The starting design is a 72-residue minibinder against an ATP-binding protein from Pseudomonas.

Target: MLSWRNPVDFAKKEVGQVNIYLLLGSPGAGKSHYCSRNFTNVQVVSCDVIRESMFGSIRSYEIRQKVLQEIKNIVSGKVALRQDVVLDTTYFNELEARSFLFGFGGSVKVHAIYIATSLSDCLERNKMRATERVVSDEMVEMLYARISPPSDGERFESITIVN

Starting design: NPSDYPRTLRLTPDNFDLAQMLAKQGPRSREELERLLRLARLWEAQAREAGDPEVARQLRDVVEDLEEMRRQ

Co-folded model of the target and the binder:
Amino acid sequence: MLSWRNPVDFAKKEVGQVNIYLLLGSPGAGKSHYCSRNFTNVQVVSCDVIRESMFGSIRSYEIRQKVLQEIKNIVSGKVALRQDVVLDTTYFNELEARSFLFGFGGSVKVHAIYIATSLSDCLERNKMRATERVVSDEMVEMLYARISPPSDGERFESITIVN
Amino acid sequence: NPSDYPRTLRLTPDNFDLAQMLAKQGPRSREELERLLRLARLWEAQAREAGDPEVARQLRDVVEDLEEMRRQ
Repeated sequence: MLSWRNPVDFAKKEVGQVNIYLLLGSPGAGKSHYCSRNFTNVQVVSCDVIRESMFGSIRSYEIRQKVLQEIKNIVSGKVALRQDVVLDTTYFNELEARSFLFGFGGSVKVHAIYIATSLSDCLERNKMRATERVVSDEMVEMLYARISPPSDGERFESITIVN
Repeated sequence: NPSDYPRTLRLTPDNFDLAQMLAKQGPRSREELERLLRLARLWEAQAREAGDPEVARQLRDVVEDLEEMRRQ
């Protein structure tokens, strides 16, 4: 009887409220690890999982655009069903991409979780990934430099920094 | 042969995808352009060695786009 411990803190706190949790961080920062420890799988929208499900190992710029659109469709569907959602993707690391998340109106609260792992740790963790998932050190550096840290000037309901 | 390269320099589906994305978005600095150009050239060569002419062609396109940007 006591094995059920899914906390209500990810459920709607007010009538009609939806929470979007945006994970920010470079490849190798630990976003997926953080998600696995803090959220249920059903809440998490992962670009890696979606891309694998839709296209397997096939890659192209067209496929990347389709995955991004599918992410947007899933988020919109979750909001329409008043279900909380967690975004485990790099697509929103840059400031310009975030406008989509802020377009749902006042009943939708967006929370930033910035996995602020150092560049040196990101590089080290990247090297320890499965061989097919390792990206180049220079790619990690370029993507790291492109992250827009969350700021009080944006419309985040909360900002959490994870080191 | 991909196993002949350090793990972080191998052409992988993820490295290929990211190279195309960054070239399409455009490098944000001369330094970023030069880094991406070196990687795209390396991975084009790996694709040719592996006998993958379509991936090699797409990486050739990335290289040519970056070289044109560098001339400007």

The binder's first helix lies across the target's Arg59, Tyr61 and Arg64 and a nonpolar patch formed by Val135, Met139 and Leu143. Its second helix meets target residues from Ser136 to Arg146, while its N-terminal loop runs alongside the target's Lys127 to Asp137. All structures and outcomes here come from computation, with nothing measured at the bench.

## Step 1: Gln25Glu

The binder's Gln25, in the first helix, hydrogen-bonds to the target's Arg146. Predicted binding is enhanced by Gln25Glu, which enters the working design. Glutamate makes a salt bridge with Arg146, probably outweighing repulsion from the target's nearby Glu94.

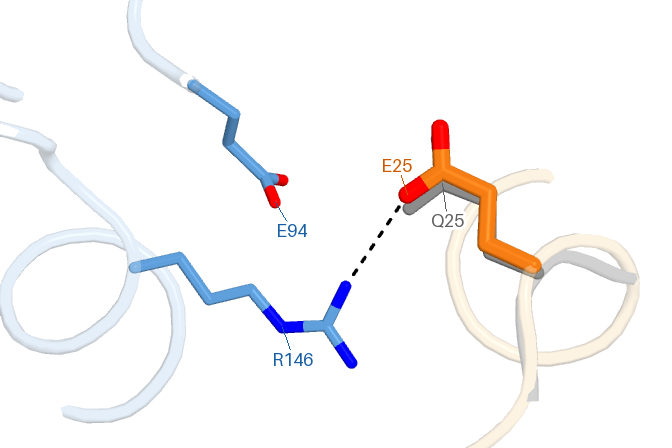
Gln25Glu beside the target's Glu94 and Arg146, with the old side chain gray, the new one orange and target residues blue. Each close-up shows one of several predicted models, with close polar atoms joined by dashes; only those that persist from model to model count as bonds in the text.

## Step 2: Leu39Phe

Leu39, in the second helix, grazes the target's Ser136, Glu138 and Met142. With phenylalanine, the computed result is a loss of binding. The ring rests against Ser136 and Glu138, but the binder's Trp43 loses Ser136, so the extra bulk may displace a neighbor.

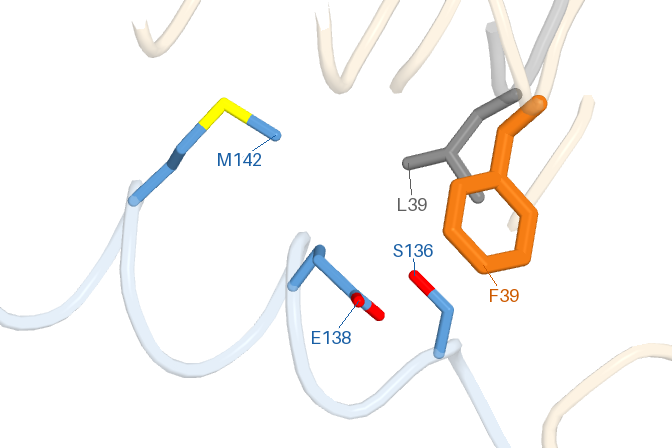
Leu39Phe with the target's Ser136, Glu138 and Met142.

## Step 3: Phe16Trp

Phe16, in the first helix, lies against the target's Arg59. Think of Phe16Trp as a predicted downgrade. Tryptophan keeps that contact and hydrogen-bonds to the Arg59 backbone, while the binder's Trp43 leaves the target's Ser136. With other contacts gained too, the loss has no clear explanation.

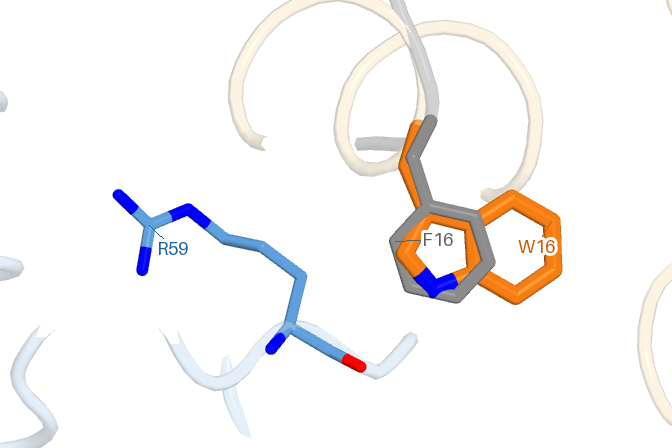
Phe16Trp next to the target's Arg59.

## Step 4: Asp17Leu

Asp17, also in the first helix, forms a salt bridge with the target's Arg64. The expected effect of leucine on affinity is detrimental. It leans on the target's Arg59 and Arg64, but nonpolar contact apparently cannot replace the charge pairing.

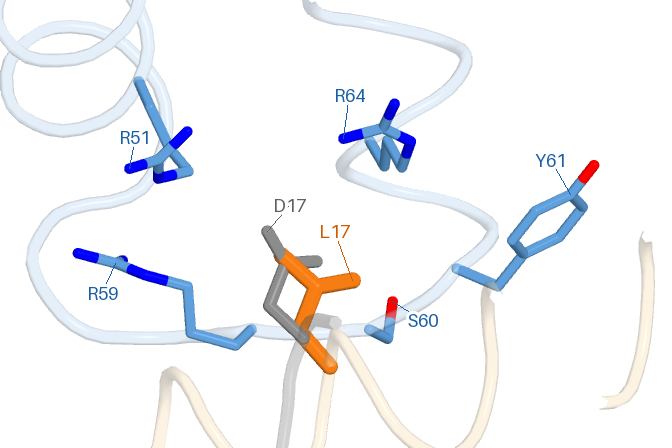
Asp17Leu among the target's Arg51, Arg59 and Arg64.

## Step 5: Thr12Lys

Thr12, just before the first helix, contacts the target's Glu132 and hydrogen-bonds to its Val134 backbone. Introducing lysine severely impairs modelled binding. The Glu132 contact survives, but the hydrogen bond goes, as do those from the binder's Arg7 to the target's Lys127, Arg129 and Thr131. Threonine may help position the whole loop.

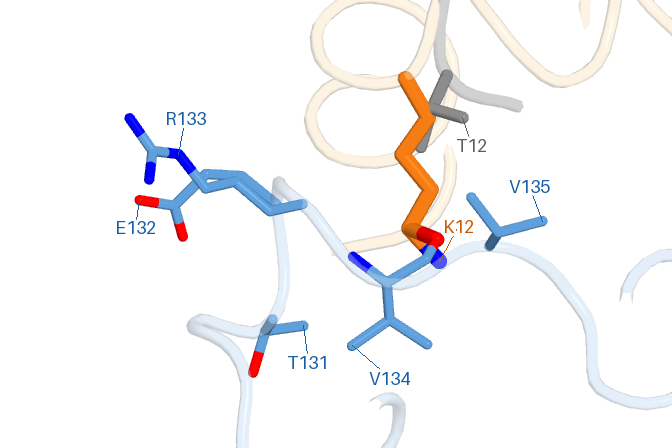
Thr12Lys near the target's Glu132 and Val134.

## Step 6: Pro27Glu

The binder's Pro27, in the loop between the first two helices, only brushes the target's Arg146. Predicted binding is greatly diminished by Pro27Glu. The variant cannot be placed reliably on the target, perhaps because proline's rigidity shapes this turn.

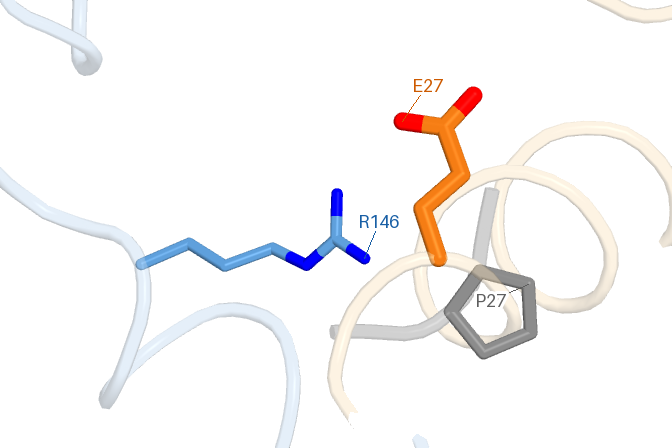
Pro27Glu laid onto the earlier pose, beside the target's Arg146.

## Step 7: Leu18Arg

Leu18, in the first helix, nestles against the target's Met139 and Leu143. Arginine here brings a large computed loss. No dependable binding arrangement emerges, plausibly because a charge is costly to bury on this nonpolar patch.

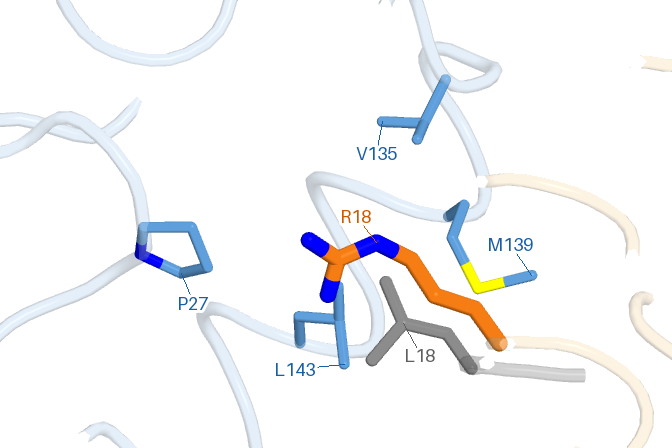
Leu18Arg with the target's Val135, Met139 and Leu143.

## Step 8: Phe16Lys

Phe16 again starts out resting on the target's Arg59. Phe16Lys counts as a major downgrade in the model. Lysine holds no lasting target contact, and the binder's Arg7 loses its hydrogen bond to the target's Thr131. Arg59 likely favors a ring of phenylalanine's size and repels another positive charge.

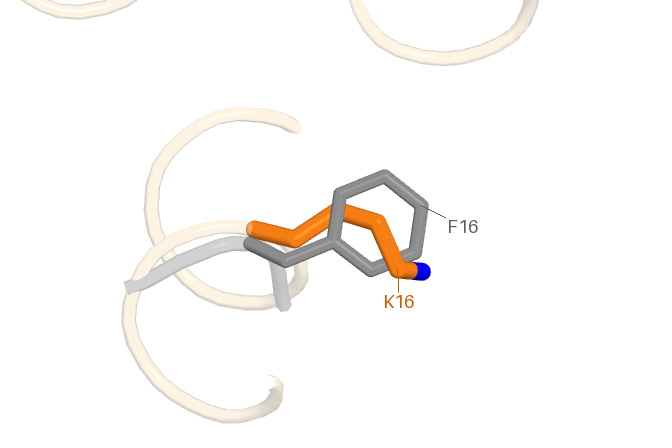
Phe16Lys with the old binder laid onto the new pose, where no target residue is close enough to draw.

## Step 9: Leu39Ile

Leu39 lightly touches the target's Ser136, Glu138 and Met142. For predicted affinity, isoleucine is unfavorable. It merely skims the target's Met139, suggesting that leucine's shape matters as well as its size.

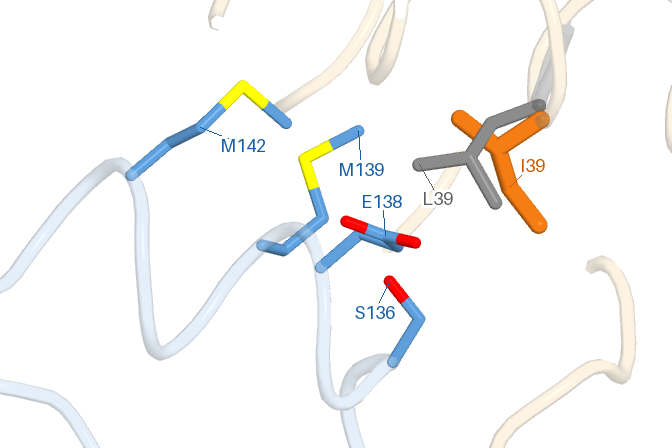
Leu39Ile near the target's Ser136, Glu138, Met139 and Met142.

## Step 10: Pro27Tyr

The binder's Pro27 has only its marginal contact with the target's Arg146. Putting tyrosine there sharply weakens predicted binding. The contact remains marginal, and the binder's Glu25 even gains a hydrogen bond to the target's Tyr61. Contacts don't explain the drop, but two unlike replacements faring badly point to proline's backbone constraint.

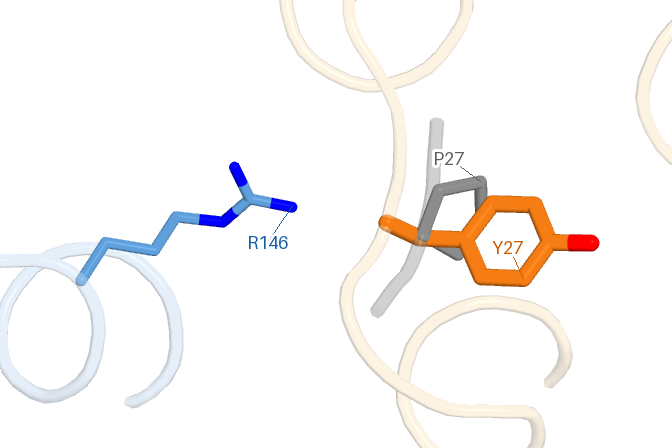
Pro27Tyr beside the target's Arg146.

## Step 11: Arg28Trp

Arg28, in the same loop, makes a salt bridge with the target's Glu94 and lies against its Arg146 despite their like charges. Computed binding is much reduced by Arg28Trp. The model finds no convincing placement, possibly because the bulky, neutral ring cannot pair with Glu94.

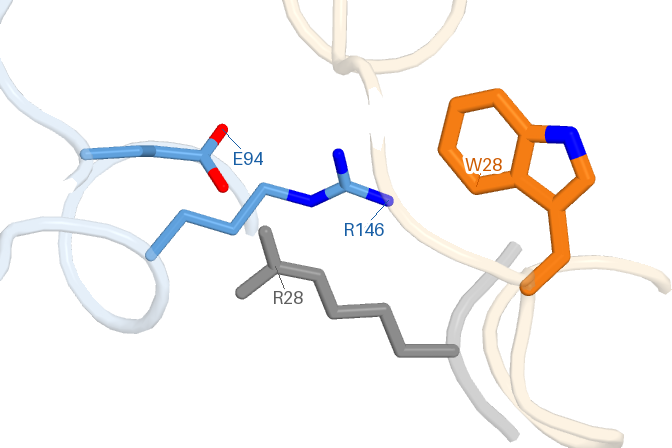
Arg28Trp laid onto the earlier pose, with the target's Glu94 and Arg146.

## Step 12: Arg35Lys

Arg35, in the second helix, contacts the target's Glu138 and forms a salt bridge with its Glu141. With lysine the prediction is a gain, and the working design takes it on. Lysine keeps both interactions and adds the target's Met142, although the binder's Gly26 loses a backbone hydrogen bond to the target's Arg146. The slimmer side chain may fit better while supplying the same charge.

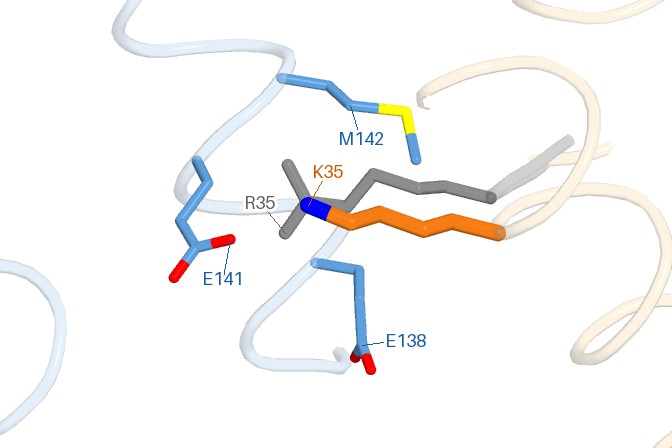
Arg35Lys with the target's Glu138, Glu141 and Met142.

## Step 13: Leu39Pro

Leu39 now sits against the target's Ser136 and Glu138. Leu39Pro amounts to a steep predicted downgrade. No trustworthy complex results, probably because proline lacks the backbone hydrogen-bond donor that the helix needs.

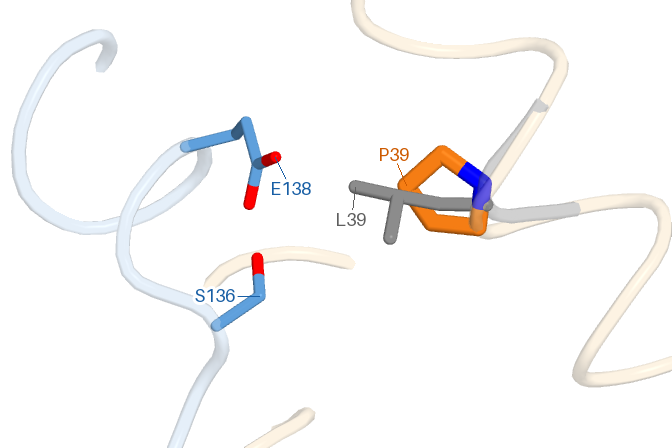
Leu39Pro laid onto the earlier pose, near the target's Ser136 and Glu138.

## Step 14: Thr8Ser

Thr8, in the N-terminal loop, rests on the target's Val134. Serine's expected effect on affinity is harmful. It makes only glancing contact with target residues Val134 through Asp137, so threonine's methyl group seems to provide useful packing.

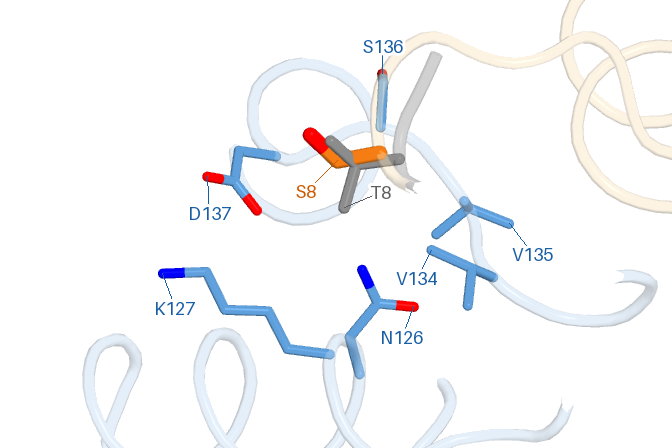
Thr8Ser alongside the target's Lys127 and Val134 through Asp137.

## Step 15: Ala19Arg

Ala19, in the first helix, just reaches the target's Met139. Introducing arginine badly impairs computed binding. The binder has no reliable position on the target, suggesting that a long, charged side chain is unwelcome beside the nonpolar patch.

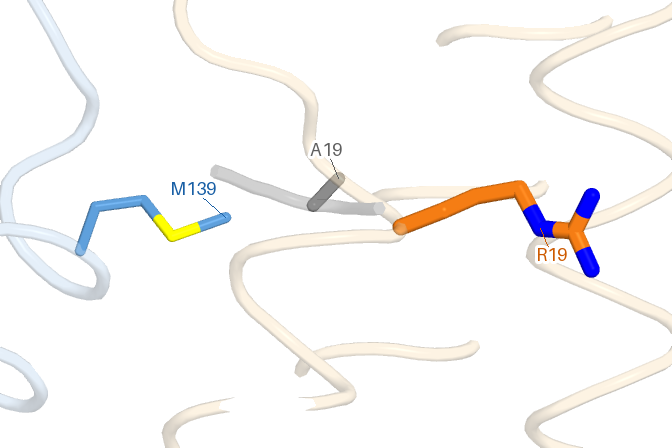
Ala19Arg laid onto the earlier pose, next to the target's Met139.

## Step 16: Ala19Val

Ala19 still has just its faint contact with the target's Met139. Predicted binding is strengthened by Ala19Val, which joins the working design. Valine's own contact stays faint, but the binder's Thr8 and Leu36 pick up the target's Lys127 and Met142 respectively, while its Thr12 loses the target's Glu132. The benefit may be indirect, with a little nonpolar bulk adjusting how the helices sit.

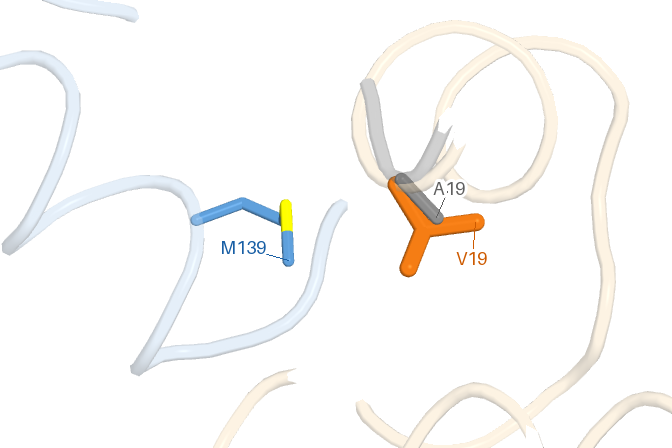
Ala19Val next to the target's Met139.

## Step 17: Asp17Asn

Asp17 now forms salt bridges with the target's Arg51 and Arg64 and contacts its Arg59. For asparagine, the model gives a large loss. The Arg59 contact remains, but both salt bridges vanish. Since the shape hardly changes, the negative charge is probably what counts, consistent with the leucine result.

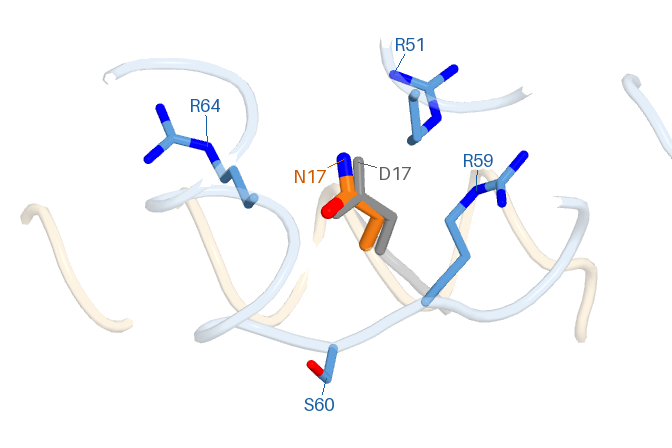
Asp17Asn among the target's Arg51, Arg59 and Arg64.

## Step 18: Arg38Tyr

Arg38, in the second helix, scarcely touches the target's Glu138. Think of Arg38Tyr as roughly neutral for predicted binding, so arginine stays. Tyrosine makes no persistent target contact, and this edge position seems to contribute little.

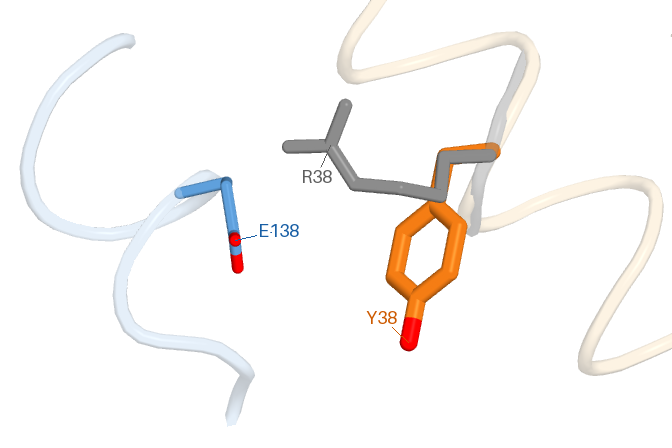
Arg38Tyr near the target's Glu138.

## Step 19: Leu18Lys

Leu18 covers the target's Val135, Met139 and Leu143. The expected effect of lysine on affinity is strongly detrimental. It reaches the same residues, but the binder's Asp14 loses its salt bridge to the target's Arg133 and approaches the like-charged target Asp48. As with arginine, a charge on the nonpolar patch is the likely problem.

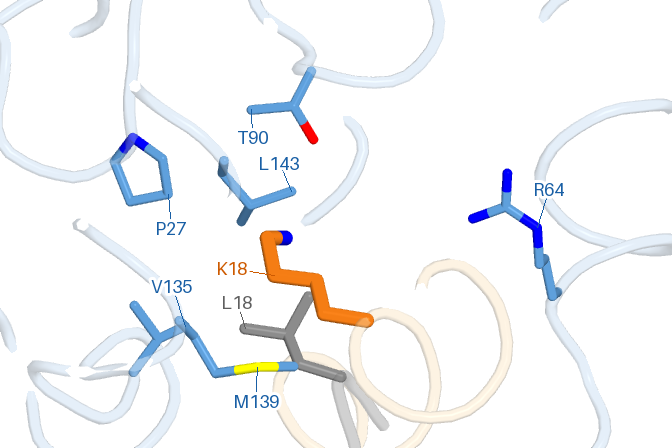
Leu18Lys against the target's Val135, Met139 and Leu143.

## The resulting design

The best design overall carries Ala19Val + Gln25Glu + Arg35Lys. It is predicted to bind far better than the start, with a confidently modelled interface.

Final design: NPSDYPRTLRLTPDNFDLVQMLAKEGPRSREELEKLLRLARLWEAQAREAGDPEVARQLRDVVEDLEEMRRQ

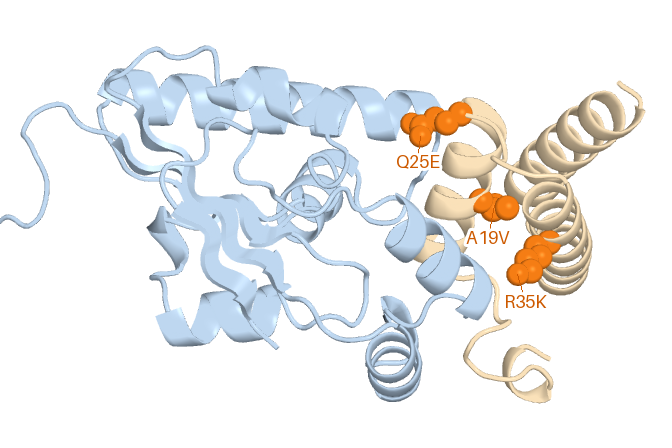
The final complex, with the target pale blue, the binder pale orange and the changed side chains as orange spheres.

In the binder's first helix, the predictions favor Leu18 on the target's nonpolar patch, a compact nonpolar valine at 19, and Phe16 against the target's Arg59. They also favor acids facing the target's arginines, above all Asp17 for Arg51 and Arg64. Glutamate suits binder position 25, although the final model pairs it with the target's Tyr61 instead of Arg146.

Elsewhere, they favor positive charges facing the target's acids: Arg28 for Glu94 and Lys35 for Glu141. The binder's Thr8, Thr12, Pro27 and Leu39 are best kept, while position 38 tolerates tyrosine. The things to avoid are positive charge at binder positions 12, 16, 18 and 19, neutralizing 17 or 28, larger rings at 16 or 39, and proline within the second helix.